# Reading a minibinder's interface with NEURL4, side chain by side chain

The starting design was a helical minibinder of 98 residues, set against several strands and loops of human Neuralized-like protein 4 (NEURL4).

Target sequence: TLEFLENHGKNILLSNGNRTATRVASYNQGIVVINQPLVPQLLVQVRIDFLNRQWTSSLVLGVITCAPERLNFPASACALKRAAWLLRGRGVFHNGLKICEKFGPNLDTCPEGTILGLRLDSSGGLHLHVNGVDQGVAVPDVPQPCHALVDLYGQCEQVTIVNP

Starting binder: DEKEEKIKEIILRAWELVRKGELEEALELIVEAIRLAVENKDKSILQTAIWLIAYIARRLGDPELLEKVLELAEEAYELTESPRIKIYIANLERALEE

Binder helix 1 lay along the target stretch from Leu97 to Glu101. Helix 3 reached from target His94 to the loop carrying Pro140 and Asp141, and helix 5 met target Thr65, Ala83 and Pro143. Every structure and binding effect described here was computed, not measured.

Each trial made one swap in the template, meaning the best design up to that point, and was judged against it.

## Two polar sites on helix 3

The first trial, Arg58Asn, replaced a binder arginine that formed a salt bridge with target Asp141. The swap was predicted to be strongly deleterious. The variant could not be placed reliably on the target, so there were no new contacts to read. Asparagine is short and uncharged, which makes loss of the charge pair a plausible cause.

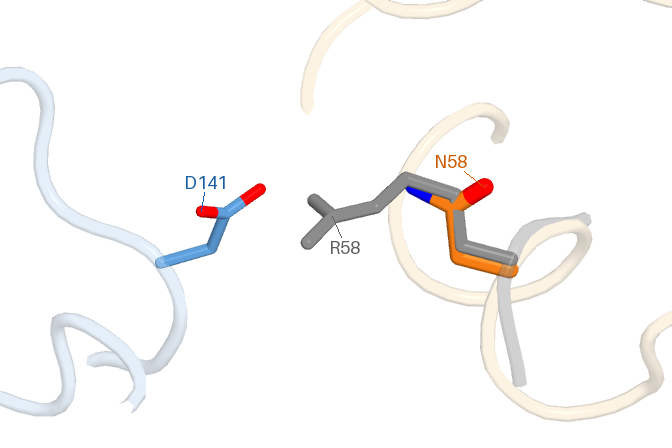
Arg58Asn beside target Asp141, with the old side chain in gray, the new one in orange and the target in blue. In every panel, a dashed line is a polar contact in that particular model; the description keeps to bonds found in a majority of the models.

Binder Ser44 only grazed target Lys81 and Asn95. With Ser44Asn, the modelled interaction stayed about as strong, and the template was kept. The asparagine merely brushed Lys81, suggesting that it was too short to engage these loops.

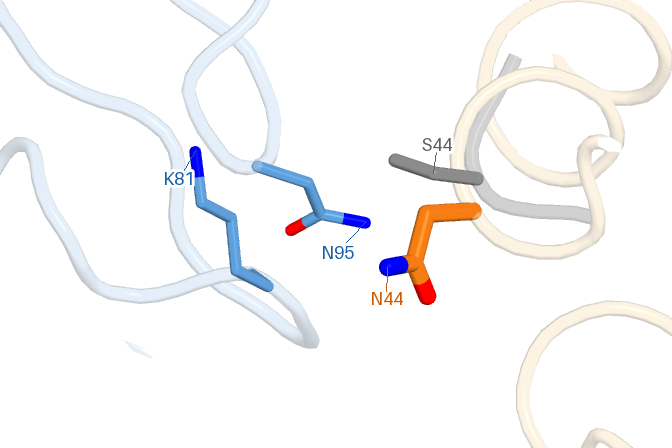
Ser44Asn with target Lys81 and Asn95.

Arg58Tyr put an aromatic ring in place of the binder's salt bridge to target Asp141. This variant was predicted to bind far more weakly, and its position on the target was again uncertain. Since neither a small nor a large neutral residue could stand in for arginine, the positive charge probably mattered.

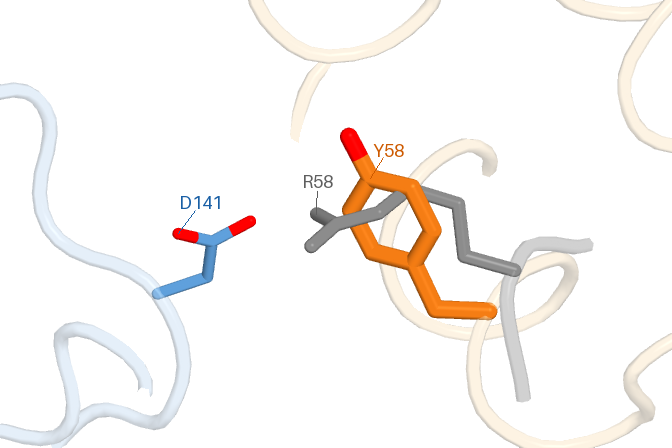
Arg58Tyr next to target Asp141.

Ser44Gln returned to the binder serine that skimmed target Lys81 and Asn95. The swap was predicted to be beneficial and entered the template. Glutamine formed hydrogen bonds to the backbone of both target residues. It is one methylene longer than asparagine, which likely let the same amide group span the gap.

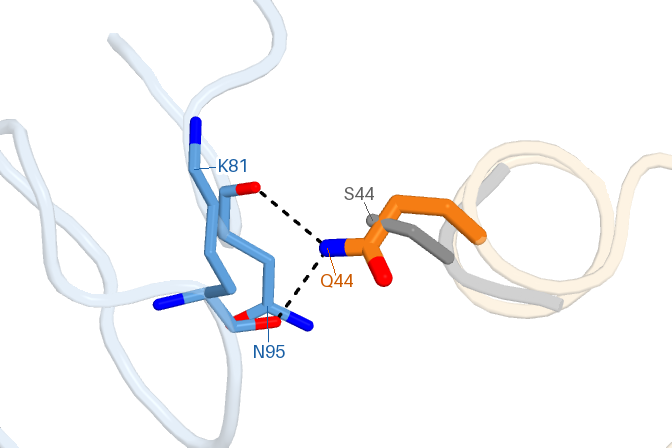
Ser44Gln with target Lys81 and Asn95.

## The hydrophobic patch around target Ile99 and Pro140

On binder helix 1, Trp15 rested against target Ile99, Cys100 and Pro140. With Trp15Phe, the modelled interaction got much stronger, and the swap was carried forward. Phenylalanine kept the same partners, while binder Trp51 gained a hydrogen bond to the backbone of target Asp141 and binder Tyr55 settled against that residue. Binder Arg19 lost its bond to the backbone of target Lys102. The smaller ring may have let helix 3 seat itself better.

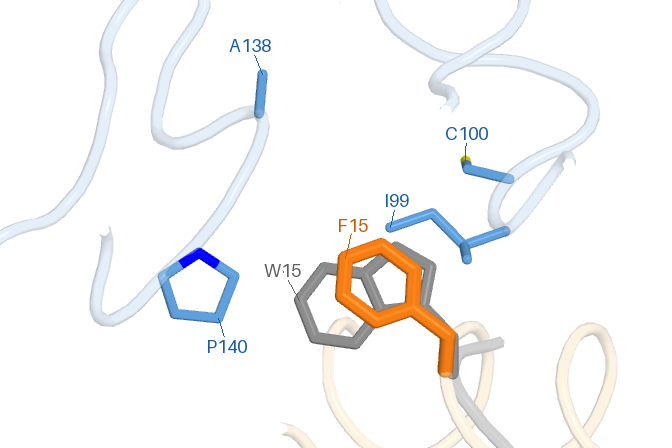
Trp15Phe among target Ile99, Cys100, Ala138 and Pro140.

Trp51Met changed the binder tryptophan that lay against target Trp85, Ile99, Val139 and Pro140 and bonded to the Asp141 backbone. Predicted binding was far weaker, and the swap was dropped. Methionine still touched Trp85 and Pro140 but lost the rest. A flexible chain apparently could not replace a broad ring that also donates a hydrogen bond.

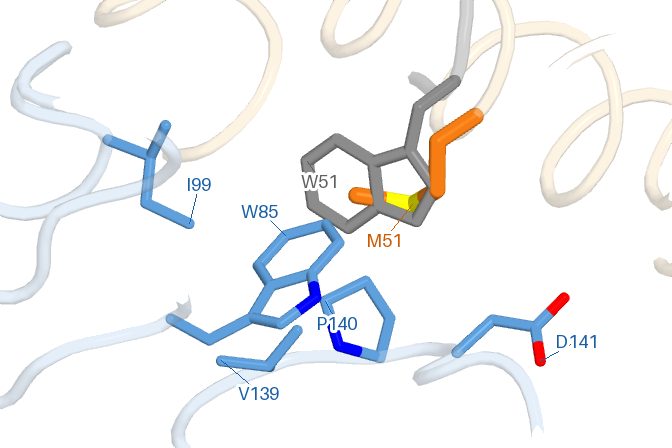
Trp51Met with target Trp85, Ile99, Val139, Pro140 and Asp141.

## The loop leading into helix 5

Binder Ser82 sat in a loop and had no lasting contact with the target. Ser82Asp was predicted to be neutral, leaving the template unchanged. The aspartate found no steady partner either, so its charge seemingly went unused.

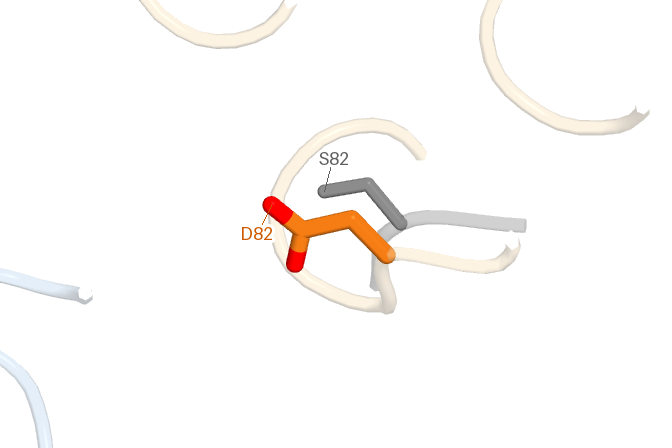
Ser82Asp in the binder loop, with no target residue near enough to be drawn.

Ser82Asn placed an amide at the same unengaged position. The variant was predicted to bind slightly more tightly and became the template. The asparagine leaned on target Arg82, and binder Gln47 and Arg84 gained hydrogen bonds to the backbones of target Lys81 and Thr65, respectively. Any of these small additions could have contributed.

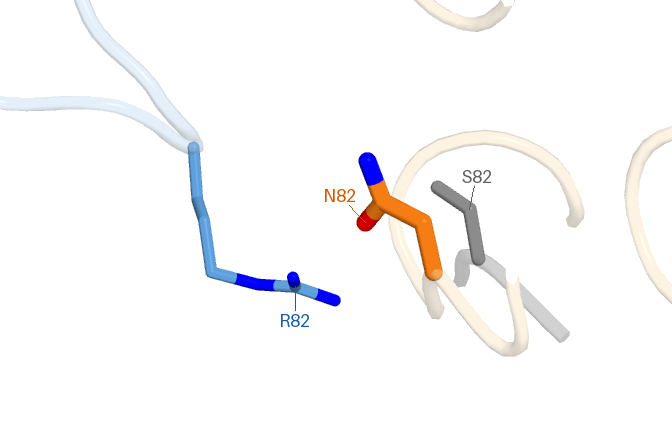
Binder swap Ser82Asn beside target Arg82.

Next, Arg84Ser shortened the helix 5 residue that bonded to the backbone of target Thr65. The modelled interaction hardly changed, and the swap was not kept. Serine made only glancing contact with target Thr65, Arg82 and Ala83. Either the arginine's bond was worth little, or gains elsewhere offset it, such as a bond from the backbone of binder Glu81 to target Arg82.

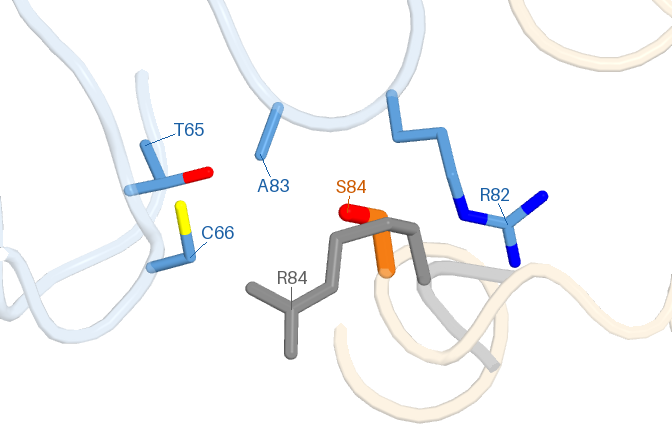
Arg84Ser near target Thr65, Cys66, Arg82 and Ala83.

## Around target His94, Asn95 and Leu97

Binder Ile45 lay just within reach of target Leu97. Enlarging it with Ile45Tyr was predicted to be neutral, so isoleucine stayed. The tyrosine did press against Leu97, but binder Gln44 and Gln47 lost their bonds to the target Lys81 backbone, and binder Trp51 lost its bond to target Asp141. The gains and losses may have cancelled.

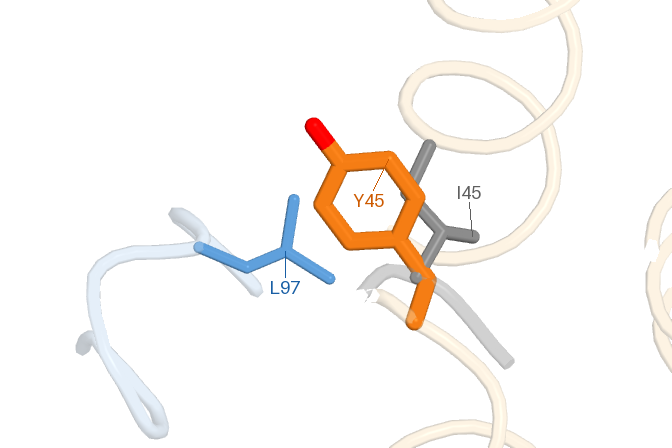
Ile45Tyr beside target Leu97.

Arg84Glu reversed the charge of the binder residue bonded to the target Thr65 backbone. The modelled interaction got slightly stronger, and glutamate joined the template. It lay against target Ala83 and formed hydrogen bonds with that residue's backbone and with target His94 and Asn95. Because removing the arginine with serine had made little difference, these new partners probably explain the gain.

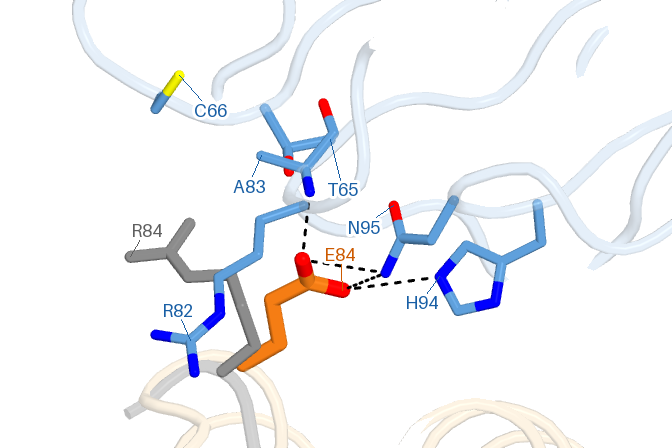
Arg84Glu with target residues including Thr65, Ala83, His94 and Asn95.

Thr48Ser took a methyl group from a binder residue that hydrogen-bonded to target His94 and nestled against both His94 and Leu97. It was predicted to be mildly deleterious, and threonine was retained. Serine preserved the His94 contacts but no longer reached Leu97, suggesting that the methyl supplied useful packing.

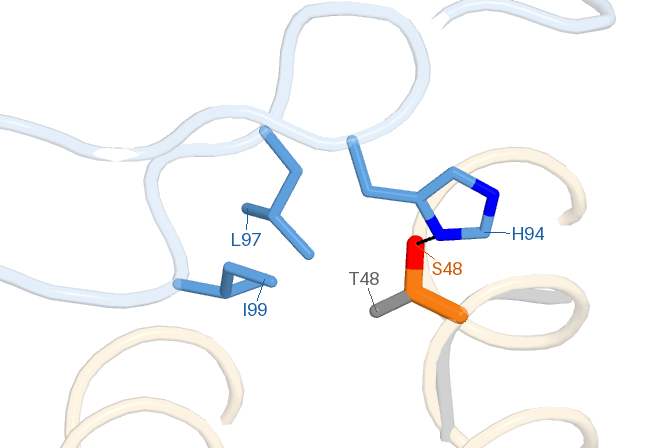
Thr48Ser with target His94, Leu97 and Ile99.

## Facing target Trp85 and Arg82

Trp51Ile put a branched side chain where the binder's indole covered target Trp85, Ile99, Val139 and Pro140 and bonded to the Asp141 backbone. The variant was predicted to bind more weakly and was set aside. Of those partners, isoleucine kept only Trp85. As with methionine, hydrophobic character alone did not seem enough to fill this site.

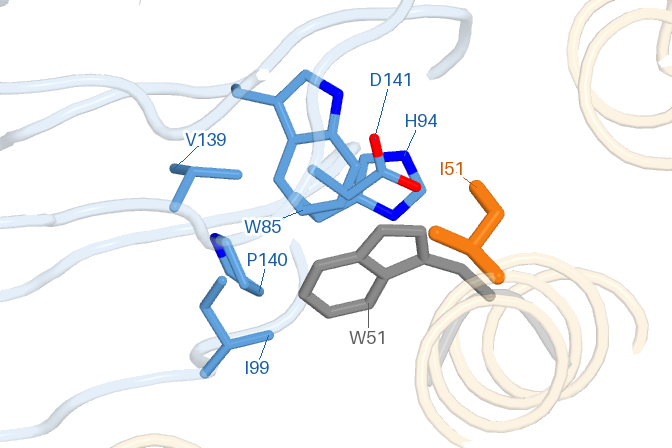
Trp51Ile with target Trp85, His94, Ile99, Val139, Pro140 and Asp141.

Asn82Tyr exchanged the binder loop asparagine that rested on target Arg82. The swap was predicted to be slightly beneficial and was adopted. Tyrosine lay against the same arginine, while binder Thr48 and Glu84 lost their packing against target His94 and Ala83, respectively. An aromatic face can suit an arginine, but the contacts do not clearly explain the gain.

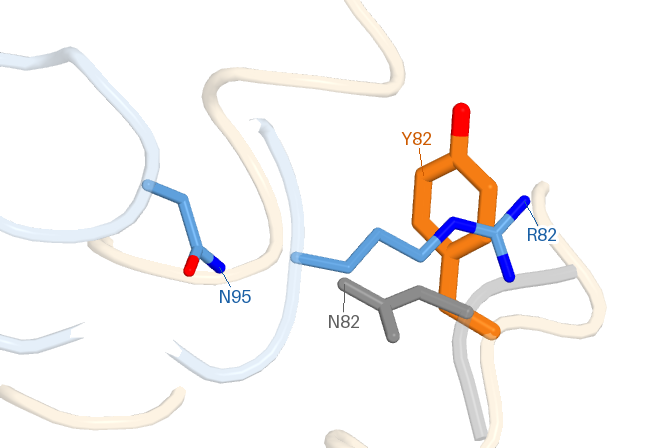
Binder swap Asn82Tyr with target Arg82 and Asn95.

## The interface as a whole

The best design of the series carried Trp15Phe, Ser44Gln, Ser82Tyr and Arg84Glu, and it was predicted to bind far more tightly than the start.

Final binder: DEKEEKIKEIILRAFELVRKGELEEALELIVEAIRLAVENKDKQILQTAIWLIAYIARRLGDPELLEKVLELAEEAYELTEYPEIKIYIANLERALEE

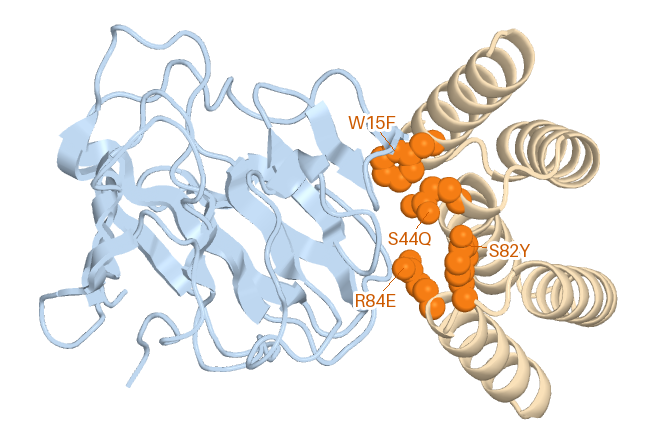
The final complex, with the target in pale blue, the binder in pale orange and the side chains that differ from the start as orange spheres.

The predictions favor aromatic rings over the target's Ile99 and Pro140 patch, each sized to its site: phenylalanine at binder position 15 and tryptophan at 51. Next to these, they favor arginine at binder position 58 to pair with target Asp141. Binder Ile11, Leu12, Tyr55 and Ile87 also lined the interface but were never varied.

Around that core, the predictions favor a glutamine at binder position 44, long enough to reach the backbones of target Lys81 and Asn95. Smaller preferences are for threonine at 48, tyrosine at 82 against target Arg82, and glutamate at 84 facing target His94 and Asn95. Extra bulk at binder position 45 brought no predicted benefit. The changes to avoid most are trading the binder's Arg58 for a neutral residue and replacing its Trp51 with a smaller, nonaromatic side chain.